Side-chain substitutions in a minibinder against a bacterial cupin protein

The starting design is a helical, 77-residue minibinder directed at a bacterial cupin domain-containing protein.

Target: MDIRRNGTSPSTSGPADYFTGNVRLDTPFKAEAPGRTGGAIVTFEPGARTAWHTHPLGQLVIVTAGLGWAQREGGPIEEIRPGDVVWFPPGEKHWHGATDRTAMTHVAIAEAENGSPVTWLEKVTDEQYHGKTA

Starting design: SEEDRNYTQKDMKDLIKEFNEFAEKYKNDPKKKKLLEKYEEELYDKAYDFFMQLGDKNESYEEAKELVEEAKEKVEN

In silico complex, binder last:
């Protein structure tokens, strides 16, 4: 049993290549082989979000605080709330982040396939973020 | 210069593919297969850090490339 206490590891910033706005990563974890699970606690400031991306084996997002937005390619922007369990299926292009007025915190969990948990795509523009793309 | 120090997701995926194709050649050799499985674990650990940008991504790529080169050398020699 290994307890990863929040606040005992340095916080890091979400990489600017793959996030817009201010994003903080806390309590990262990565399973040892043969496990392939990895994740972190992710906090988005208002307006912050991921790039569009896919997960080869899917992603769980469990919202713990604030209010967020998520969108699959071709779908509407959906609000995500504390207690929600969001499942992004393998290969589904999506993004998620905070709303434009409130921060959001979630746990992210994904499995790696051949060492890769994710494929990052283009950034979400301000127009897309506010739902002006279709 | 960008061509020297800015490795991409495609670069890492190509490196992993190169290793996997190399390892497939030895799937029926138990000793070499076991050795390559250890290199696979180390490679995938560096690849994860690269894709998540946990630390310097260029260092993660270069370490992954060294693992692939070392694996090939130890298996072929």
């Amino acid at each position: 049993m290994d307890i990863r206490r929040n606040g005992t590891s340095p916080s890091t910033s979400g990489p600017a290549d793959y996030f817009t706005g201010n994003v903080r990563l806390d309590t990262p974890f990565k399973a040892e082989a043969p496990g392939r699970t990895g994740g972190a606690i992710v906090t988005f400031e208002p307006g912050a979000r991921t790039a569009w991306h896919t997960h080869p084996l899917g992603q769980l997002v469990i919202v713990t605080a604030g209010l967020g937005w998520a969108q699959r390619e071709g779908g509407p922007i959906e609000e995500i709330r504390p207690g929600d369990v969001v499942w992004f299926p393998p290969g589904e292009k999506h993004w998620h982040g905070a709303t434009d007025r409130t921060a959001m915190t979630h746990v992210a969990i994904a499995e790696a396939e051949n060492g890769s948990p994710v494929t990052w795509l283009e950034k979400v523009t301000d127009e897309q973020y506010h739902g002006k793309t279709a | 210069s960008e061509e020297d120090r800015n490795y991409t997701q495609k670069d890492m995926k190509d490196l992993i593919k190169e290793f996997n194709e190399f390892a497939e050649k030895y799937k029926n050799d138990p000793k070499k297969k076991k050795l390559l499985e250890k290199y696979e674990e180390e490679l995938y650990d560096k690849a994860y850090d690269f894709f998540m940008q946990l630390g310097d991504k260029n260092e993660s790529y270069e370490e992954a490339k060294e693992l692939v080169e070392e694996a090939k050398e130890k298996v072929e020699n």

Binder helix 2 lies along the target's Asn114–Pro117 loop, with Asp45 and Asp49 pairing with target Lys30. Helix 1 hydrogen-bonds to target Thr119 and Trp120, while binder Gln53 and Lys57 meet target Asp17.

All structures here, and all verdicts on binding, are computed rather than measured. Each design is made from, and compared with, the best so far, called the incumbent. Residues are the binder's unless marked as the target's.

1. Lys57Leu brings a large predicted loss of affinity. Leucine cannot keep this helix 3 salt bridge to target Asp17, and Gln53 loses its hydrogen bond to the same aspartate. That carboxylate appears to need a polar partner.

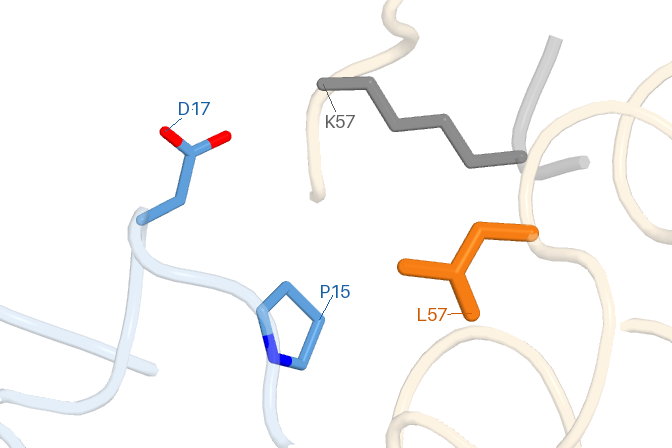
Lys57Leu beside target Pro15 and Asp17, with the old side chain gray, the new one orange and target residues blue. Throughout, dashed lines are the polar contacts of just the one model drawn; only those that persist from model to model count as bonds in the text.

2. With Gln9Phe, modelled affinity falls far below the incumbent's. Glutamine packs against target Trp120 and hydrogen-bonds to its backbone, which a phenyl ring cannot do. The variant has no reliable pose, so that explanation is an inference.

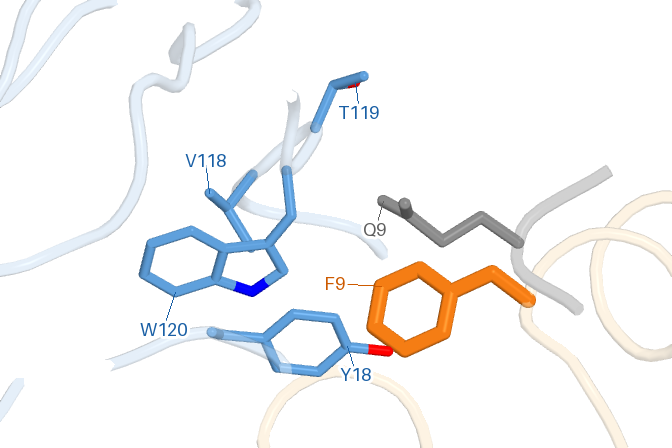
Gln9Phe with target Tyr18, Val118, Thr119 and Trp120.

3. Ala47His shows poorer predicted binding. Both side chains touch target Gly115, but Glu41 and Tyr44 shift from target Ala33 and Asn114 toward target Arg36. The bulkier ring may displace helix 2.

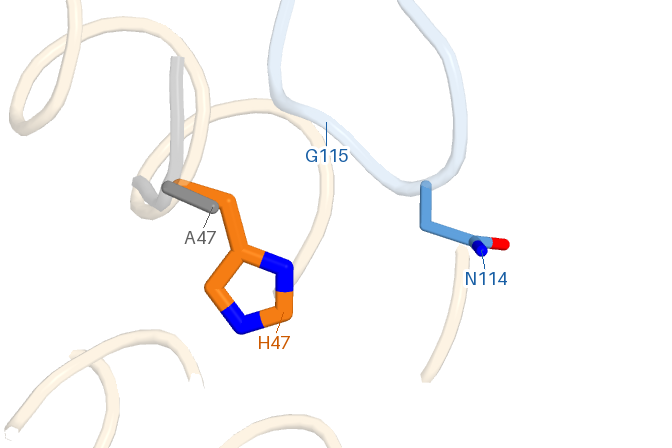
Ala47His with target Asn114 and Gly115.

4. The Gln9Ser, Phe51Trp, Gln53Met variant is expected to bind much less strongly. It shortens the side chain reaching target Trp120, enlarges the ring on target Gly115–Pro117 and removes an amide bonded to target Asp17. No dependable pose shows which matters most.

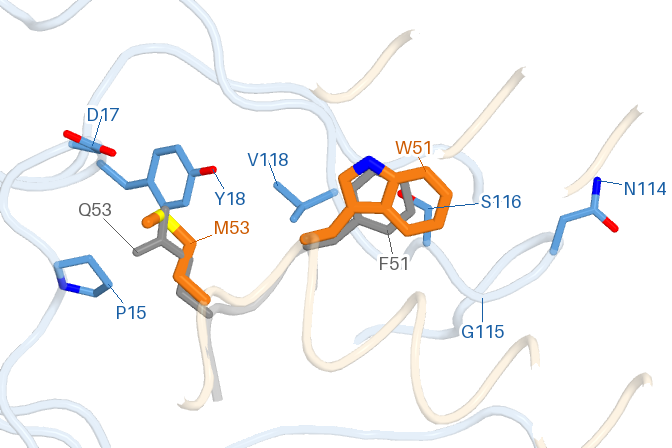
Phe51Trp and Gln53Met near target Asp17, Tyr18, Gly115 and Ser116.

5. For Lys57His, the prediction is a loss of affinity. Histidine makes no lasting contact, and both Lys57's salt bridge and Gln53's hydrogen bond to target Asp17 disappear. As with leucine, lysine's reach and charge are probably missed.

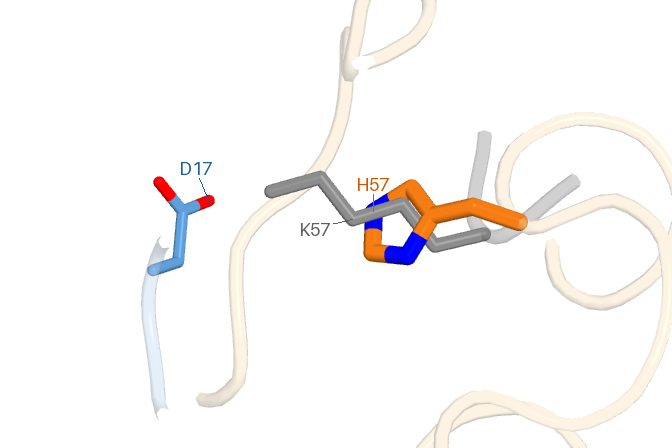
Lys57His with target Asp17.

6. Gln9Leu, Tyr44Phe and Phe51Trp together give far lower computed affinity. They remove the amide bonded to target Trp120 and a hydroxyl near target Asn114, and add bulk beside target Pro117. The pose is too uncertain to separate their effects.

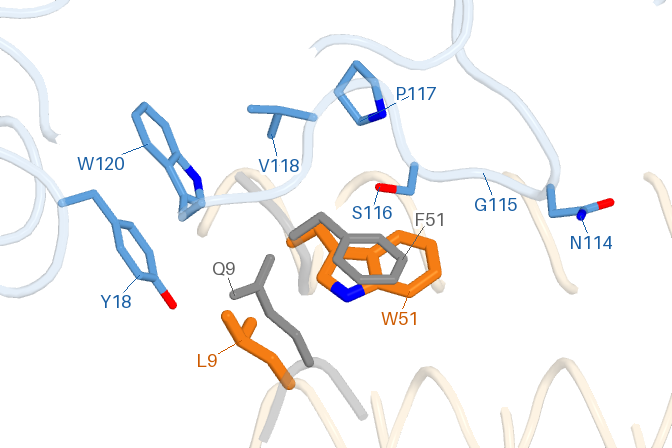
Phe51Trp and Gln9Leu near target Gly115, Ser116, Pro117 and Trp120.

7. Gln9Asp, Lys13Arg and Gln53Asn show weaker modelled binding. Arg13 keeps the hydrogen bond to target Thr119 and adds bonds to target Ser116 and Val118. However, Asp9 leaves target Trp120, and both Asn53 and Lys57 lose their bonds to target Asp17, which may outweigh the additions.

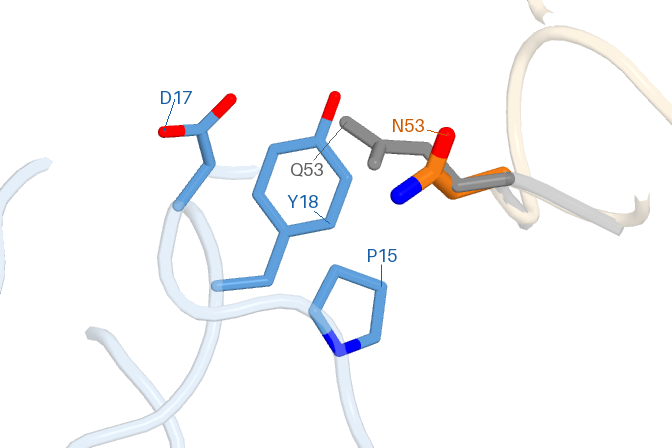
Gln53Asn with target Pro15, Asp17 and Tyr18.

8. The Gln9Gly, Asn20Tyr, Asp49Glu variant is predicted to bind far less strongly, and cannot be placed reliably. Glycine removes the side chain that meets target Trp120 and tends to destabilize helices. Added bulk near target Asn114, or a longer acid facing target Lys30, could also contribute.

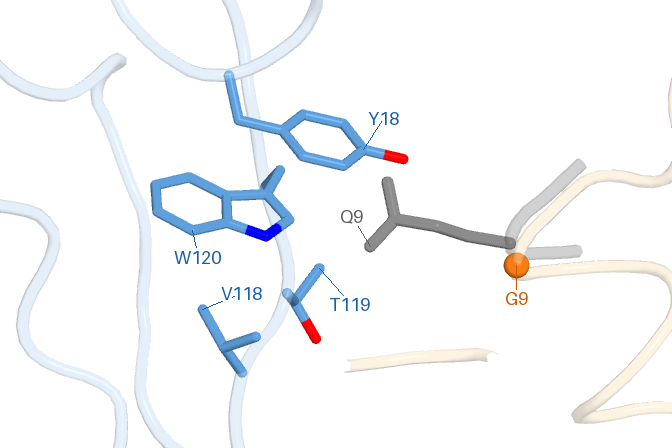
Gln9Gly with target Tyr18, Val118, Thr119 and Trp120.

9. Asp45Tyr, Tyr48Val and Gln53Leu cause a large computed drop in affinity. They remove a charge partner for target Lys30, the ring against target Gly38 and Pro117, and a hydrogen-bond donor to target Asp17. With no trustworthy pose, any could be responsible.

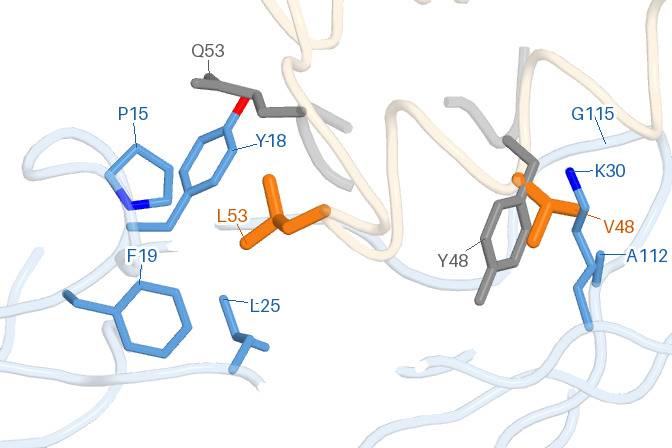
Tyr48Val and Gln53Leu near target Pro15, Tyr18, Lys30 and Gly115.

10. Glu40Lys, Tyr44Phe and Gln53Gly raise predicted affinity, making this the new incumbent. Lys40 has no lasting contact, and Phe44 packs on target Asn114 and Gly115 as tyrosine did. Gly53 gives up glutamine's contacts, but nearby Leu54 reaches target Leu25 and Phe50 makes a backbone hydrogen bond with target Tyr18. Asn20 also bonds to target Asn114. Glycine may let the binder's loop settle closer, though no substitution is isolated.

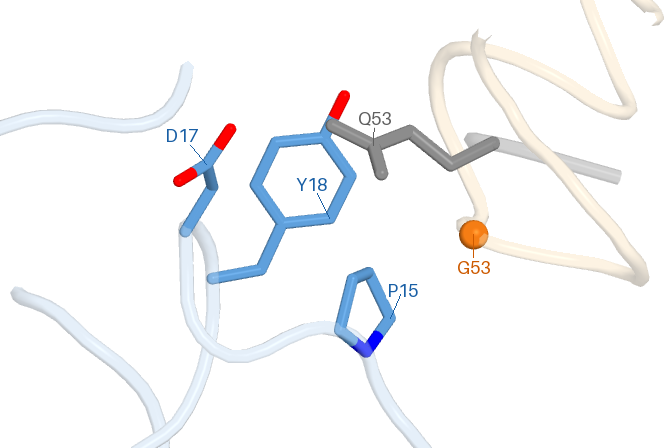
Gln53Gly with target Pro15, Asp17 and Tyr18.

11. Phe44Ile shows poorer computed binding. Isoleucine keeps target Gly115 but loses target Asn114, as does Asn20. A flat ring seems to cover this loop better than a branched aliphatic side chain.

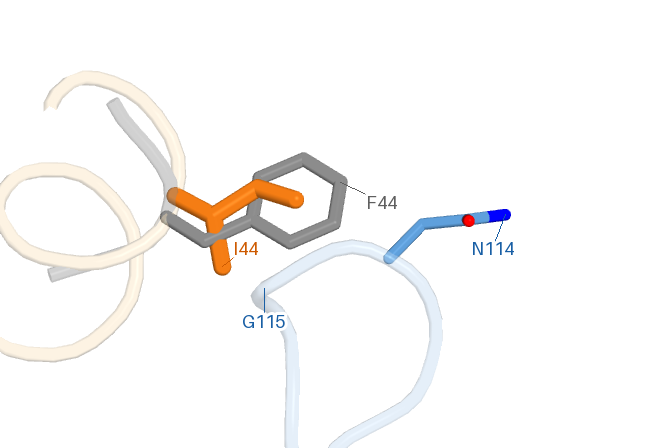
Phe44Ile with target Asn114 and Gly115.

12. The Asn6Val, Gln9Phe, Phe51Gln variant is expected to bind much more weakly. Val6 makes no lasting contact, Phe9 packs along target Val118–Trp120, and Gln51 hydrogen-bonds to target Gly115 and Ser116. Yet helix 1 loses its hydrogen bonds from positions 9, 13 and 20, and the new contacts apparently do not compensate.

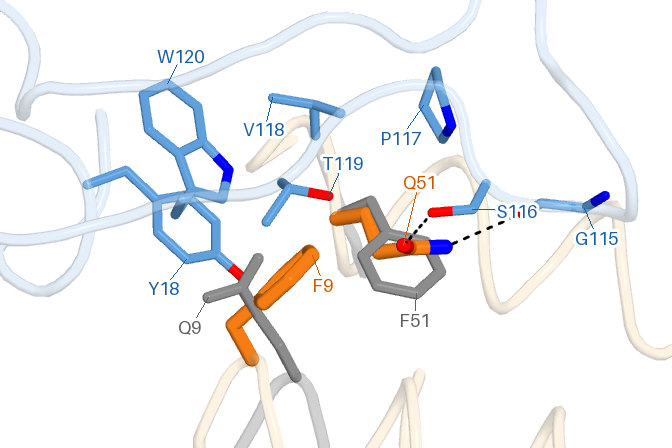
Phe51Gln and Gln9Phe along target Gly115 to Trp120.

13. For Phe50Leu, Phe51Tyr and Gly55Ile, the prediction is a large loss of affinity. Tyr51 keeps phenylalanine's contacts, but Leu50 loses the backbone hydrogen bond with target Tyr18, and Tyr48 leaves target Gly38. Ile55 finds no partner and may strain a loop suited to glycine.

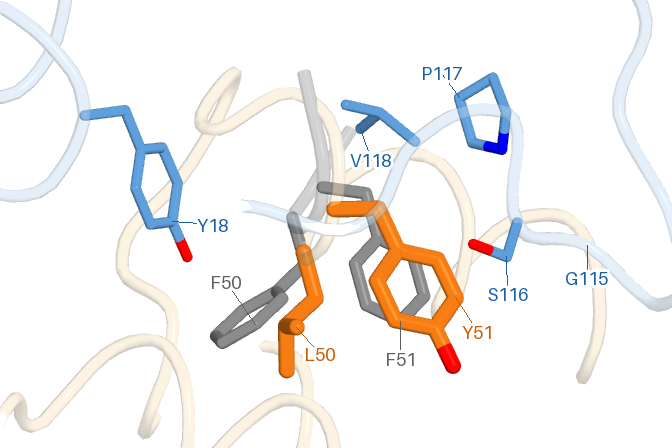
Phe51Tyr and Phe50Leu near target Tyr18, Gly115, Ser116 and Pro117.

14. With Asp45Lys, Tyr48Trp and Phe50Ile, modelled affinity is lower. Trp48 adds packing on target Ala112, and Ile50 keeps the backbone bond with target Tyr18. Both salt bridges to target Lys30 vanish, however, and Lys45 puts a positive charge where that lysine had an acidic partner.

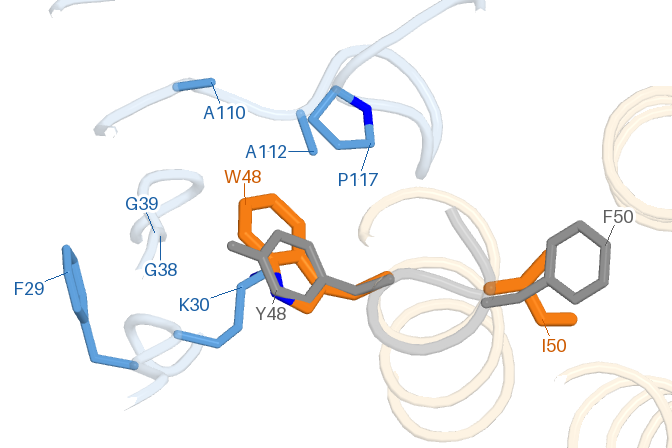
Tyr48Trp and Phe50Ile near target Lys30, Gly38, Ala112 and Pro117.

15. Tyr48Trp alone shows better predicted binding and becomes the incumbent. The indole keeps target Lys30, Gly38 and Pro117 and extends to target Ala112. Broader packing seemingly outweighs losing tyrosine's hydrogen bond to target Gly39 and Asp49's salt bridge. The previous design's loss therefore points to Asp45Lys, Phe50Ile or both.

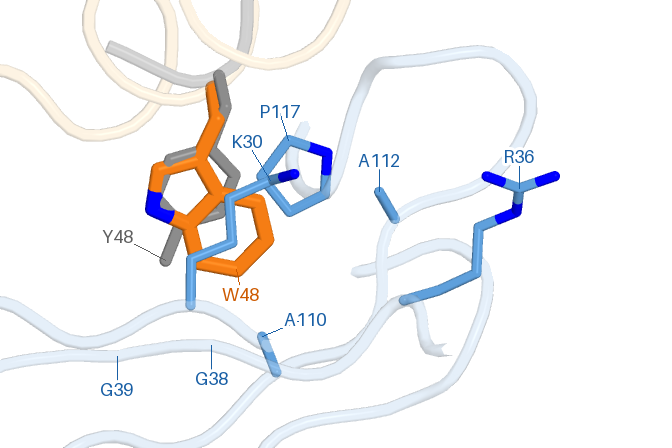
Tyr48Trp with target Lys30, Gly38, Gly39, Ala112 and Pro117.

16. The Asn20Leu, Phe51His, Asn58Asp variant is predicted to bind less strongly. Leu20 cannot hydrogen-bond to target Asn114. His51 keeps target Ser116 and the backbone bond with target Trp120, but loses target Gly115 and Pro117. Position 58 makes no lasting contact either way, and the cause is not isolated.

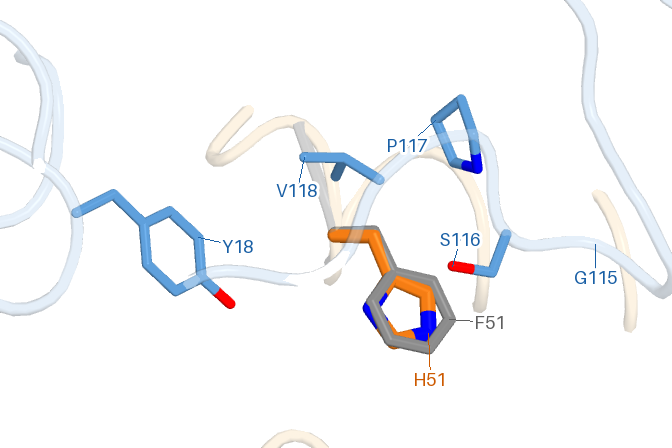
Phe51His with target Tyr18 and Gly115 to Val118.

17. Phe44Tyr, Asp45Met and Ala47Ser bring a computed loss of affinity. Tyr44 adds packing on target Arg36, and Ser47 bonds to the backbone of target Gly115. Met45 forfeits the salt bridge to target Lys30, a plausible cause, although Asn20 also loses its hydrogen bond and Lys40 approaches the like-charged target Arg36.

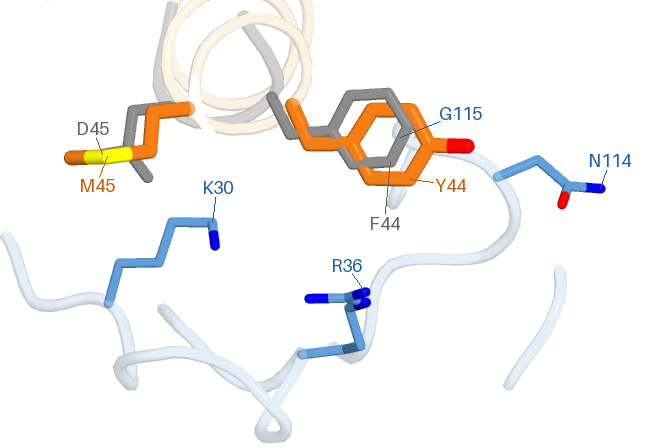
Phe44Tyr and Asp45Met with target Lys30, Arg36, Asn114 and Gly115.

18. With Ile16Val, Asn20Leu and Phe51His, predicted affinity is higher, and this becomes the incumbent. Val16 and Leu20 only graze target Asn114, and His51 sits as in design 16. Gln9 gains a hydrogen bond to the backbone of target Val118, and Phe44 reaches target Arg36, while contacts with target Tyr18 and Leu25 are lost. Design 16 differs only in having Ile16 and Asp58, so those positions account for the reversal, though the contacts do not clearly explain how.

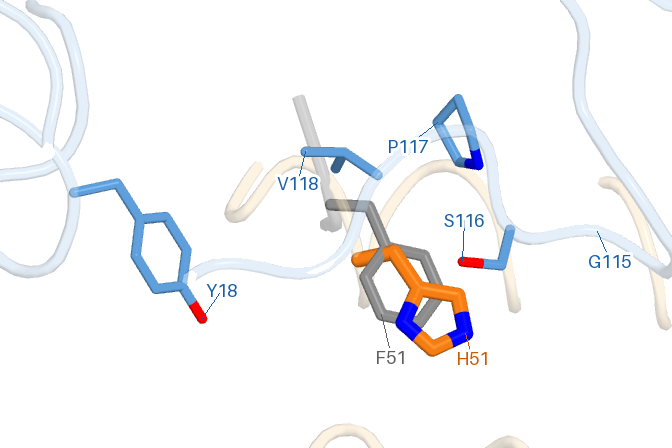
Phe51His near target Gly115, Ser116, Pro117 and Val118.

Design 18 is the best overall, with a confidently modelled interface and far better predicted binding than the start. It carries Ile16Val, Asn20Leu, Glu40Lys, Tyr44Phe, Tyr48Trp, Phe51His and Gln53Gly.

Final design: SEEDRNYTQKDMKDLVKEFLEFAEKYKNDPKKKKLLEKYKEELFDKAWDFHMGLGDKNESYEEAKELVEEAKEKVEN

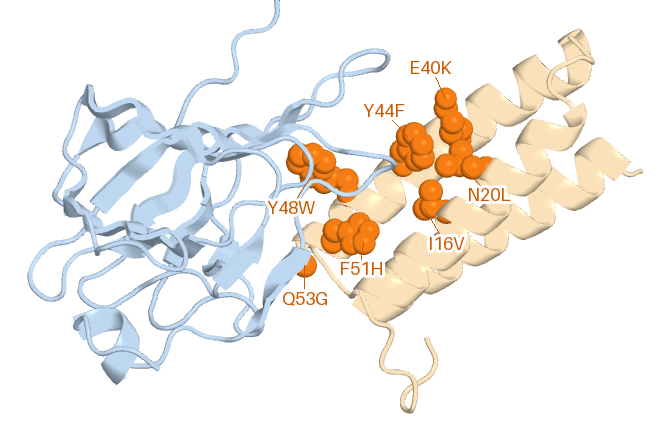
The final complex, with the target pale blue, the binder pale orange and side chains that differ from the start as orange spheres.

The predictions favor aromatic packing along helix 2: tryptophan at 48 against target Lys30, Gly38, Ala112 and Pro117, and phenylalanine at 44 over target Asn114 and Gly115. Small alanine suits position 47 between them. Position 51 accepts phenylalanine or, in one combination, histidine; designs with larger rings there fare badly, though always with other substitutions.

Around that core, the models favor polar partners: Gln9 for the backbone of target Val118 and Trp120, Lys13 for target Thr119, Asp45 for target Lys30, and Lys57 for target Asp17. Glycine at 53 appears useful but is never tested alone. The predictions argue against replacing Gln9 or Lys57, removing the acid at 45, crowding position 47 or giving up the ring at 44.